The target was the bacterial large ribosomal subunit protein bL21.

Target sequence: MYAILNIGGKSYKISKDSEILVDLREAKEGEKLSFNTVTLFRDEKEIIVGTPYVDKIKVDAKVVDPLVKGEKQTVFKYKSKTNYRVKTGHRQKFTLIKITDIKAAKATAAAE

Starting nanobody (the binder), numbered sequentially along its chain: QVQLQESGGGLVQPGGSLRLSCSASGSDFSIYSMGWYRQALGKQRELVANIFSDGKTAYIDSVKGRFTISRDNAKNMVYLQMNSLKPEDTAVYFCNALDESYDYGDPDSFYWGQGTQVTVSS

All structures and outcomes described here were computed, and none was verified experimentally.

The first design, Y32D/D103W, was predicted to be strongly affinity-lowering relative to the starting sequence. In the binder, Tyr32 (CDR1) had made no stable contact, and Asp103 (CDR3) had only grazed target Ser15 and Ser18. The variant could not be docked reliably, a result that these sparse contacts did not explain.

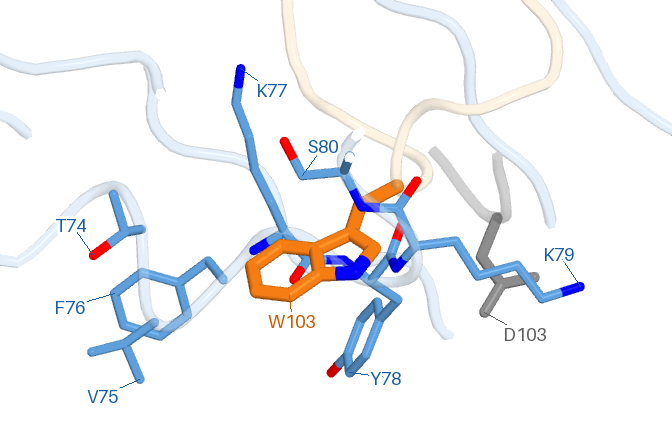
D103W superposed on the parent pose with target residues Thr74 to Ser80, showing the old side chain in gray, the new in orange and the target in blue. In every panel, a dashed line is a polar contact in that particular model; some don't hold up in repeat predictions, and the text doesn't count them.

F52W/G105S was a predicted loss for binding, and its placement was uncertain. Binder Phe52 (CDR2) had rested against target Tyr2, Leu40, Arg42 and Ile47, while Gly105 (CDR3) had formed a main-chain hydrogen bond with target Lys13. The larger indole may have fitted the mostly hydrophobic patch poorly, although serine could also have disturbed the loop.

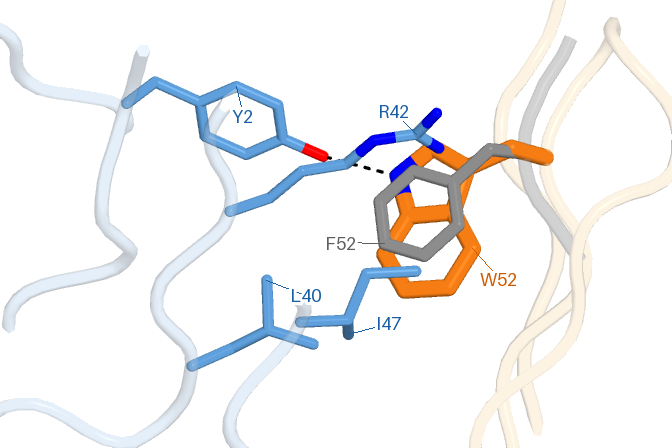
F52W with target Tyr2, Leu40, Arg42 and Ile47.

D106E/F110I greatly weakened modelled binding, leaving no dependable pose. In the parent CDR3, Asp106 had formed a salt bridge with target Lys77, and Phe110 had covered target Ile4, Ser11, Tyr12 and Lys13. Glutamate preserved the charge, whereas isoleucine replaced a broad ring with a smaller, branched group, making lost packing a plausible cause.

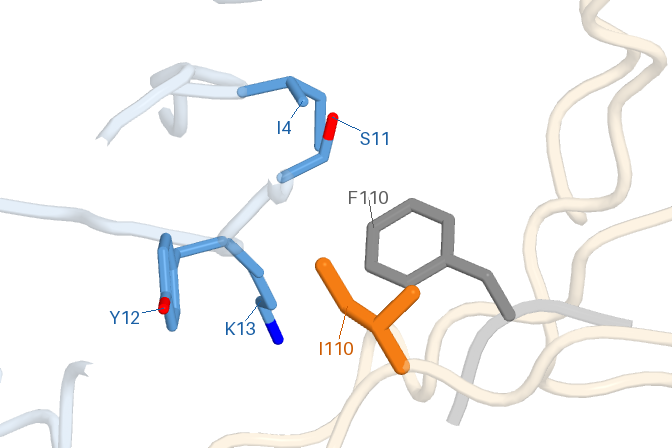
F110I with target Ile4, Ser11, Tyr12 and Lys13.

According to the prediction, the P107V/D108F variant bound worse than the parent sequence. Binder Pro107 (CDR3) had packed against target Lys10 and Tyr12, but valine retained only Tyr12. Position 108 made no lasting contact with either side chain. A new contact between binder Asn50 and target Leu40 apparently did not compensate for the reduced packing or the loss of proline's rigidity.

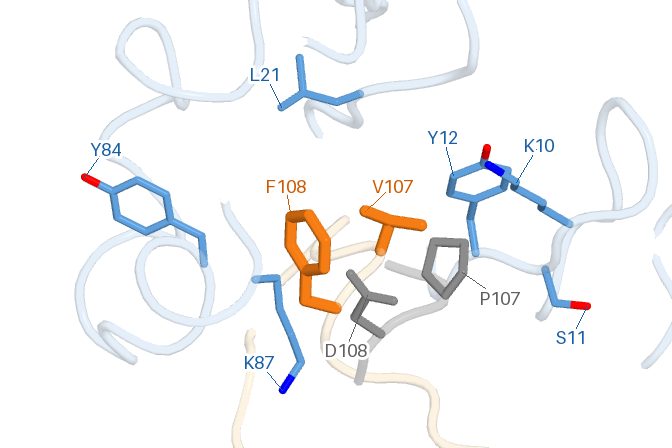
P107V and D108F with target residues including Lys10, Ser11 and Tyr12.

Given Y102K/D106G in CDR3, the model expected improved binding, and this design became the parent sequence. Lys102 kept the backbone hydrogen bond that tyrosine had made to target Lys13. Gly106 gave up the salt bridge to target Lys77 and only brushed Ser11 and Tyr12. Elsewhere, framework Gln44 gained a hydrogen bond to target Tyr53, while binder Leu47 and Leu98 gained packing against target Leu40 and Ile4, respectively. A more flexible loop may have let the binder settle more closely, but the two substitutions were not separated.

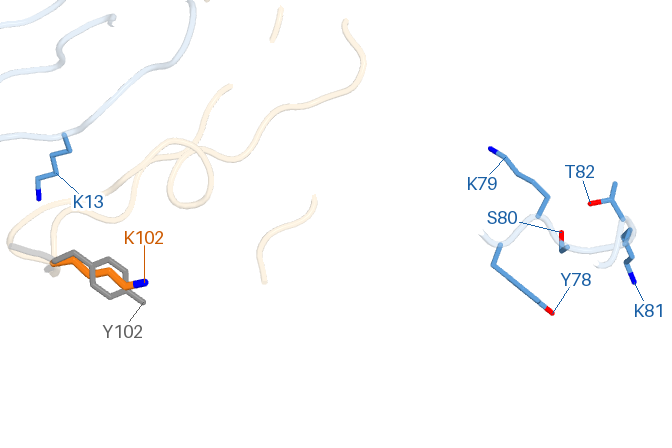
Y102K with target Lys13 and Tyr78 to Thr82.

Variant D103S/P107I was predicted to be affinity-lowering. Like the aspartate before it, binder Ser103 made only marginal contacts, whereas Ile107 lost proline's packing against target Lys10 and Tyr12 altogether. Together with the valine variant, this suggested that branched hydrophobic residues were poor replacements for the compact proline ring.

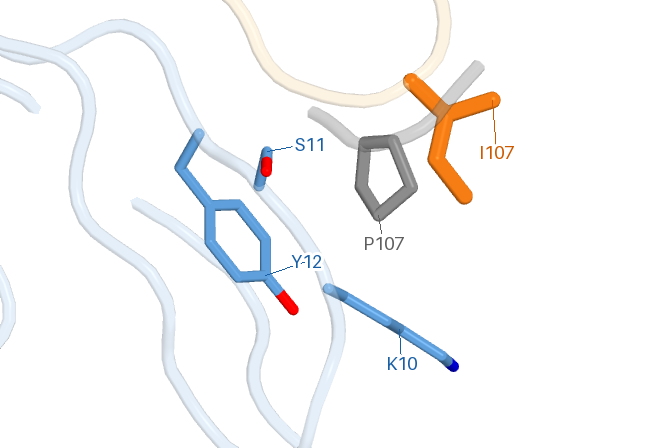
P107I with target Lys10, Ser11 and Tyr12.

A58M/Y59A/Y104S was a computed loss for binding. In CDR2, Met58 added target Val49 to alanine's contact with Ile47, while Ala59 lost tyrosine's faint contact with Val49. In CDR3, Ser104 remained loosely associated with target Lys13, Ser18 and Glu19. The binder also lost three other interactions, those of Gln44 with target Tyr53, Leu47 with target Leu40 and Lys56 with target Ile47, which may have outweighed methionine's longer reach.

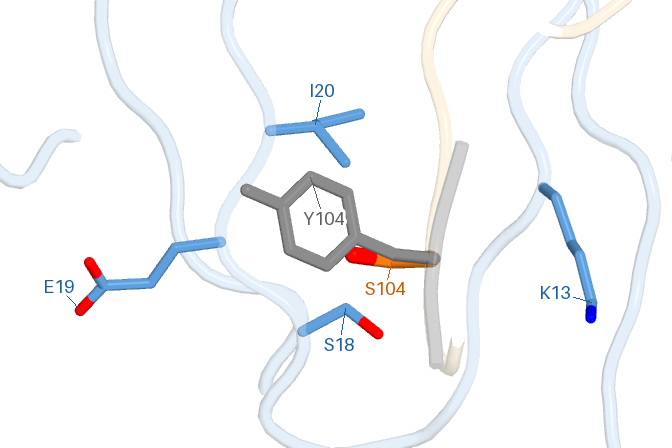
Y104S with target Lys13, Ser18, Glu19 and Ile20.

F52D/Y59N in CDR2 sharply weakened predicted binding, and no reliable complex emerged. Binder Tyr59 had scarcely reached target Val49, so the loss of Phe52 was the likelier cause. A small, charged aspartate would be ill suited to covering target Tyr2, Leu40 and Ile47, even with Arg42 nearby.

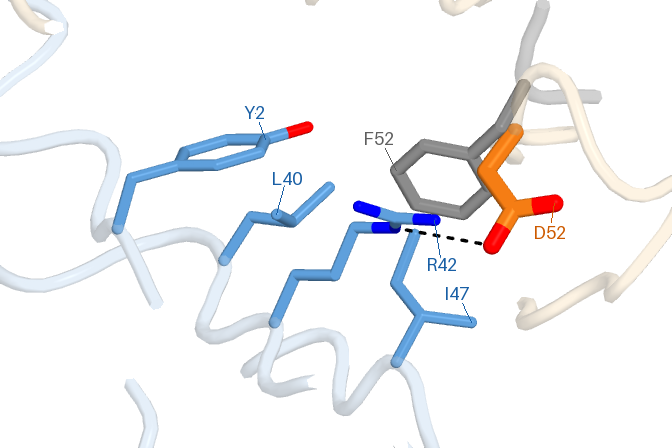
F52D with target Tyr2, Leu40, Arg42 and Ile47.

The K56I/Y104E variant was predicted to bind better than the parent sequence and replaced it. Binder Lys56 (CDR2) had packed against target Ile47 and, in the starting model, had lain near the like charge of target Arg42. Isoleucine touched both only lightly but carried no charge. Binder Glu104 turned tyrosine's glancing contacts into a hydrogen bond and packing with target Ser18. Relief of repulsion, the new polar contact or both could have accounted for the gain.

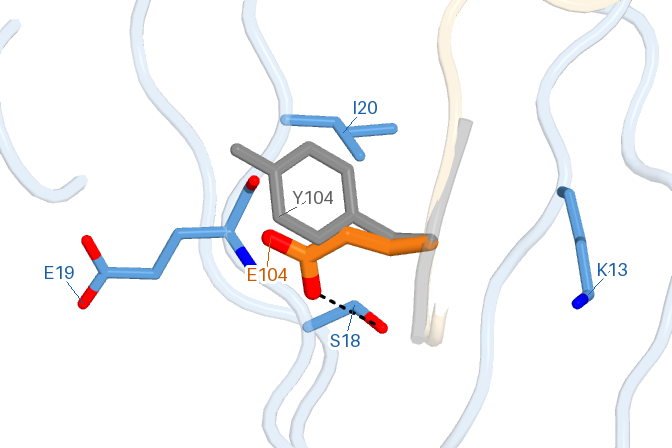
Y104E with target Lys13, Ser18, Glu19 and Ile20.

With L98I/G105L in CDR3, the expected binding was greatly diminished, and the binder could not be placed with confidence. Leu98 had packed against target Ile4 and Lys13, and Gly105 had paired with the Lys13 backbone. Both substitutions thus altered residues meeting the same target strand, but the cause of the loss was unresolved.

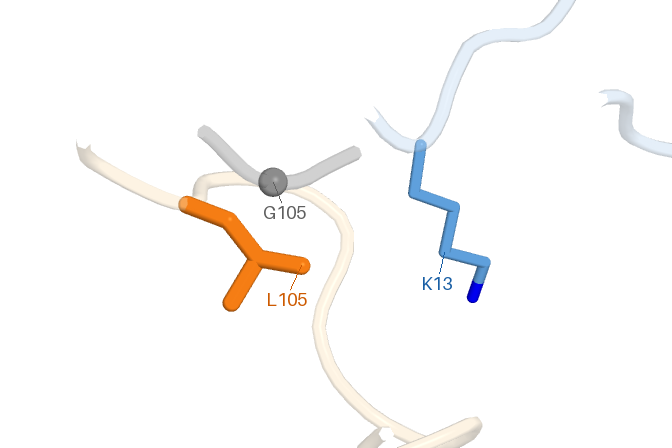
G105L superposed on the parent pose with target Lys13.

Variant L98I/G105L/S109D was predicted to be affinity-enhancing and was carried forward as the parent sequence. Binder Leu105 preserved the main-chain hydrogen bond with target Lys13 and added packing against that residue, while Ile98 only skimmed target Ile4 and Lys13. The sole difference from the preceding design was S109D in CDR3, yet neither serine nor aspartate contacted the target consistently. The contacts therefore did not explain the reversal, which might have reflected loop conformation or longer-range attraction to this lysine-rich target.

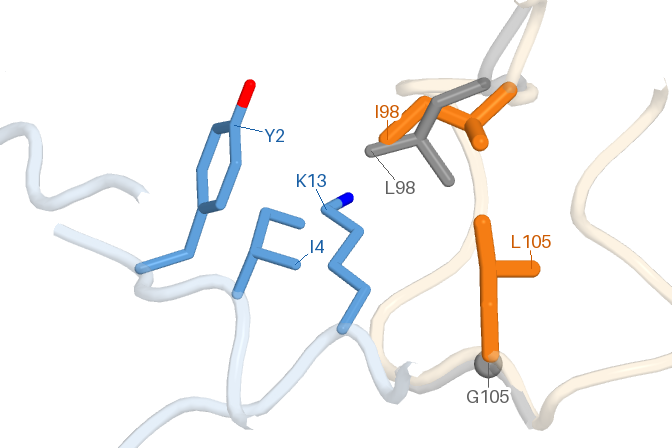
G105L and L98I with target Tyr2, Ile4 and Lys13.

F52M/L105Q/G106D was a large predicted loss for binding and yielded no trustworthy pose. The binder lost the ring that lay against target Tyr2, Leu40, Arg42 and Ile47, the leucine beside target Lys13 and the glycine near target Ser11 and Tyr12. Flexible methionine may have replaced the flat ring poorly, although the CDR3 substitutions could also have contributed.

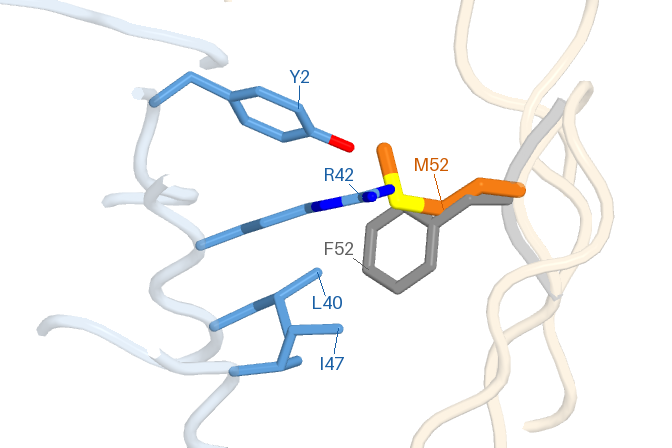
F52M superposed on the parent pose with target Tyr2, Leu40, Arg42 and Ile47.

S33A/L105S weakened modelled binding. Binder position 33 (CDR1) made only slight contact with target Tyr2 before and after. Ser105 kept the main-chain bond to target Lys13 but lost leucine's packing. Binder Ile98 gained packing against Lys13, while binder Glu100 lost its backbone hydrogen bond to it. In this background, the larger nonpolar residue at 105 appeared to support the loop better.

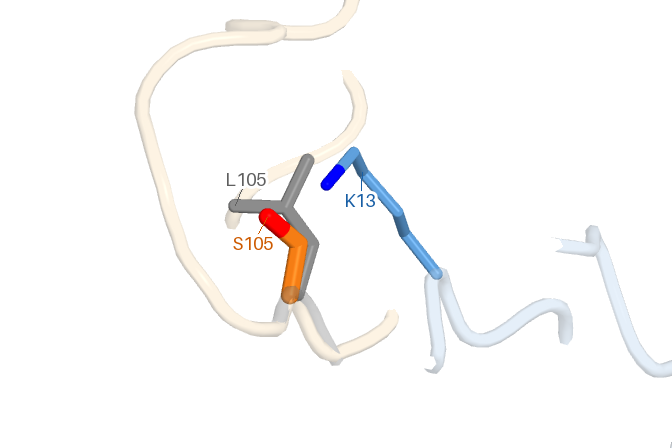
L105S with target Lys13.

According to the prediction, the K102Y/L105S/F110S variant bound far worse than the parent sequence, with no well-defined pose. All three CDR3 positions had contacted target Lys13, and Phe110 had also covered target Ile4, Ser11 and Tyr12. Tyr102 and Ser105 had each appeared in a docked complex before, which pointed tentatively to the loss of the Phe110 ring.

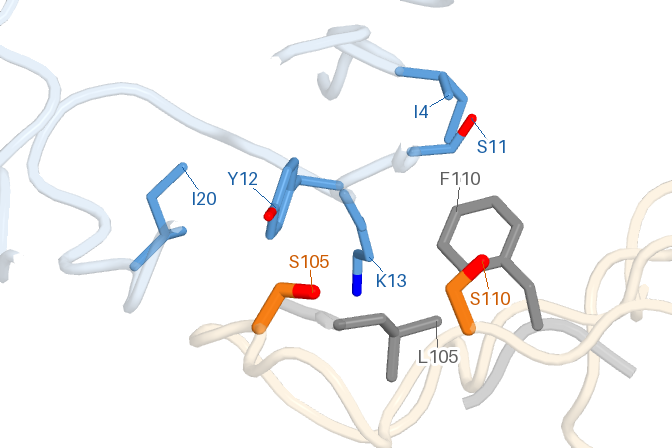
L105S and F110S with target Ile4, Ser11, Tyr12, Lys13 and Ile20.

Given F52M/G106E, the model expected much diminished binding and found no reliable placement. Binder Phe52 was again removed from the patch around target Leu40 and Ile47, this time with Leu105 intact. However, both Met52 designs also replaced binder Gly106, near target Ser11 and Tyr12, with an acidic residue, so the two effects could not be distinguished.

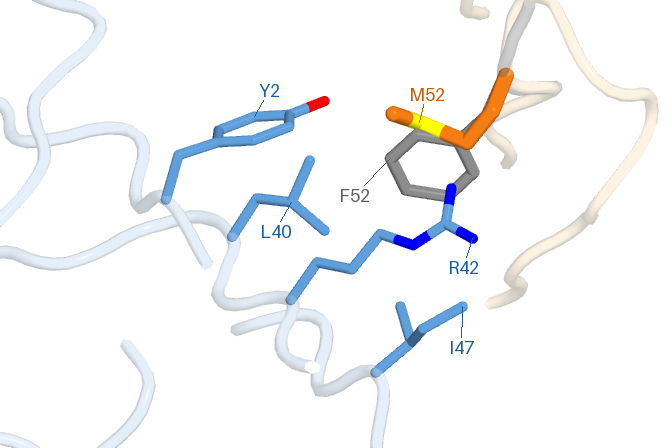
F52M overlaid on the parent pose with target Tyr2, Leu40, Arg42 and Ile47.

Variant D103S/F110S was predicted to be strongly affinity-lowering, and its pose was uncertain. Binder Asp103 had made only peripheral contacts with target Lys13, Ser15 and Ser18, and an earlier Ser103 design had remained docked. The more probable cause was that a small, polar serine could not replace Phe110 across target Ile4 and Ser11 to Lys13.

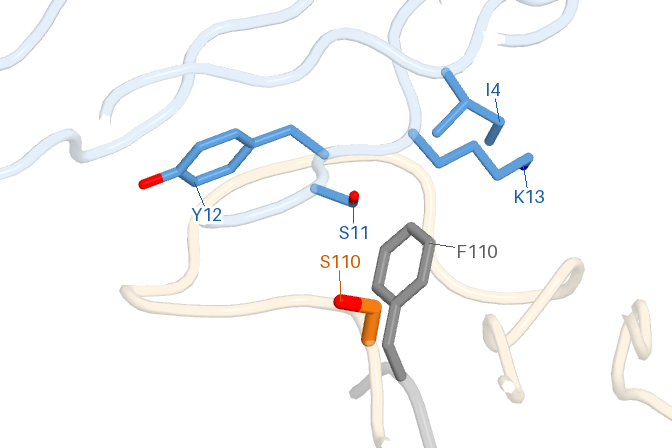
F110S with target Ile4, Ser11, Tyr12 and Lys13.

The best design overall carried K56I, L98I, Y102K, Y104E, G105L, D106G and S109D. It was predicted to bind far better than the starting nanobody, with moderate confidence in the modelled interface.

Final sequence: QVQLQESGGGLVQPGGSLRLSCSASGSDFSIYSMGWYRQALGKQRELVANIFSDGITAYIDSVKGRFTISRDNAKNMVYLQMNSLKPEDTAVYFCNAIDESKDELGPDDFYWGQGTQVTVSS

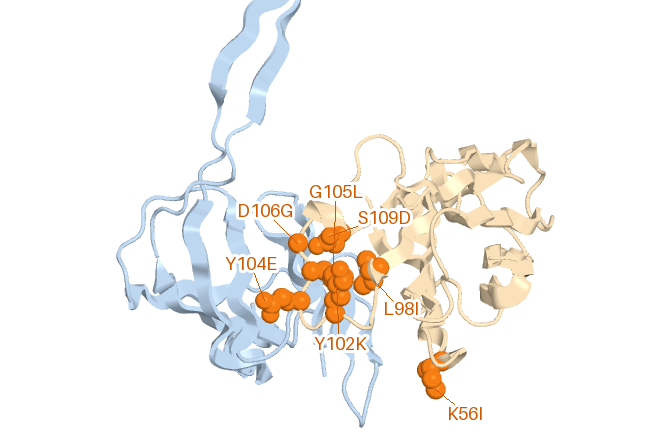
The final complex, with the target in pale blue, the binder in pale orange and side chains differing from the start as orange spheres.

Overall, the predictions favored a binder with two phenylalanine anchors: Phe52 against target Tyr2, Leu40, Arg42 and Ile47, and Phe110 against target Ile4 and Ser11 to Lys13. They also favored a CDR3 that held target Lys13 through backbone hydrogen bonds from positions 100, 102 and 105, with proline at 107 against target Lys10 and Tyr12. Leucine at 105 added nonpolar packing, but was favored with Ile98 only when Asp109 was present.

Around this core, the preferred binder offered polar partners: Asp54 for target Arg42, Glu100 for target Tyr2, Glu104 for target Ser18 and Gln44 for target Tyr53. Framework Leu47 and Ile60 supplied hydrophobic cover across target Leu40, Val49 and Thr51. An uncharged residue at 56 and glycine at 106 accompanied predicted gains, and the salt bridge to target Lys77 was dispensable. The predictions argued against replacing either phenylalanine, placing a branched residue at 107 or shrinking Leu105 to serine, although each of these was examined only alongside other substitutions.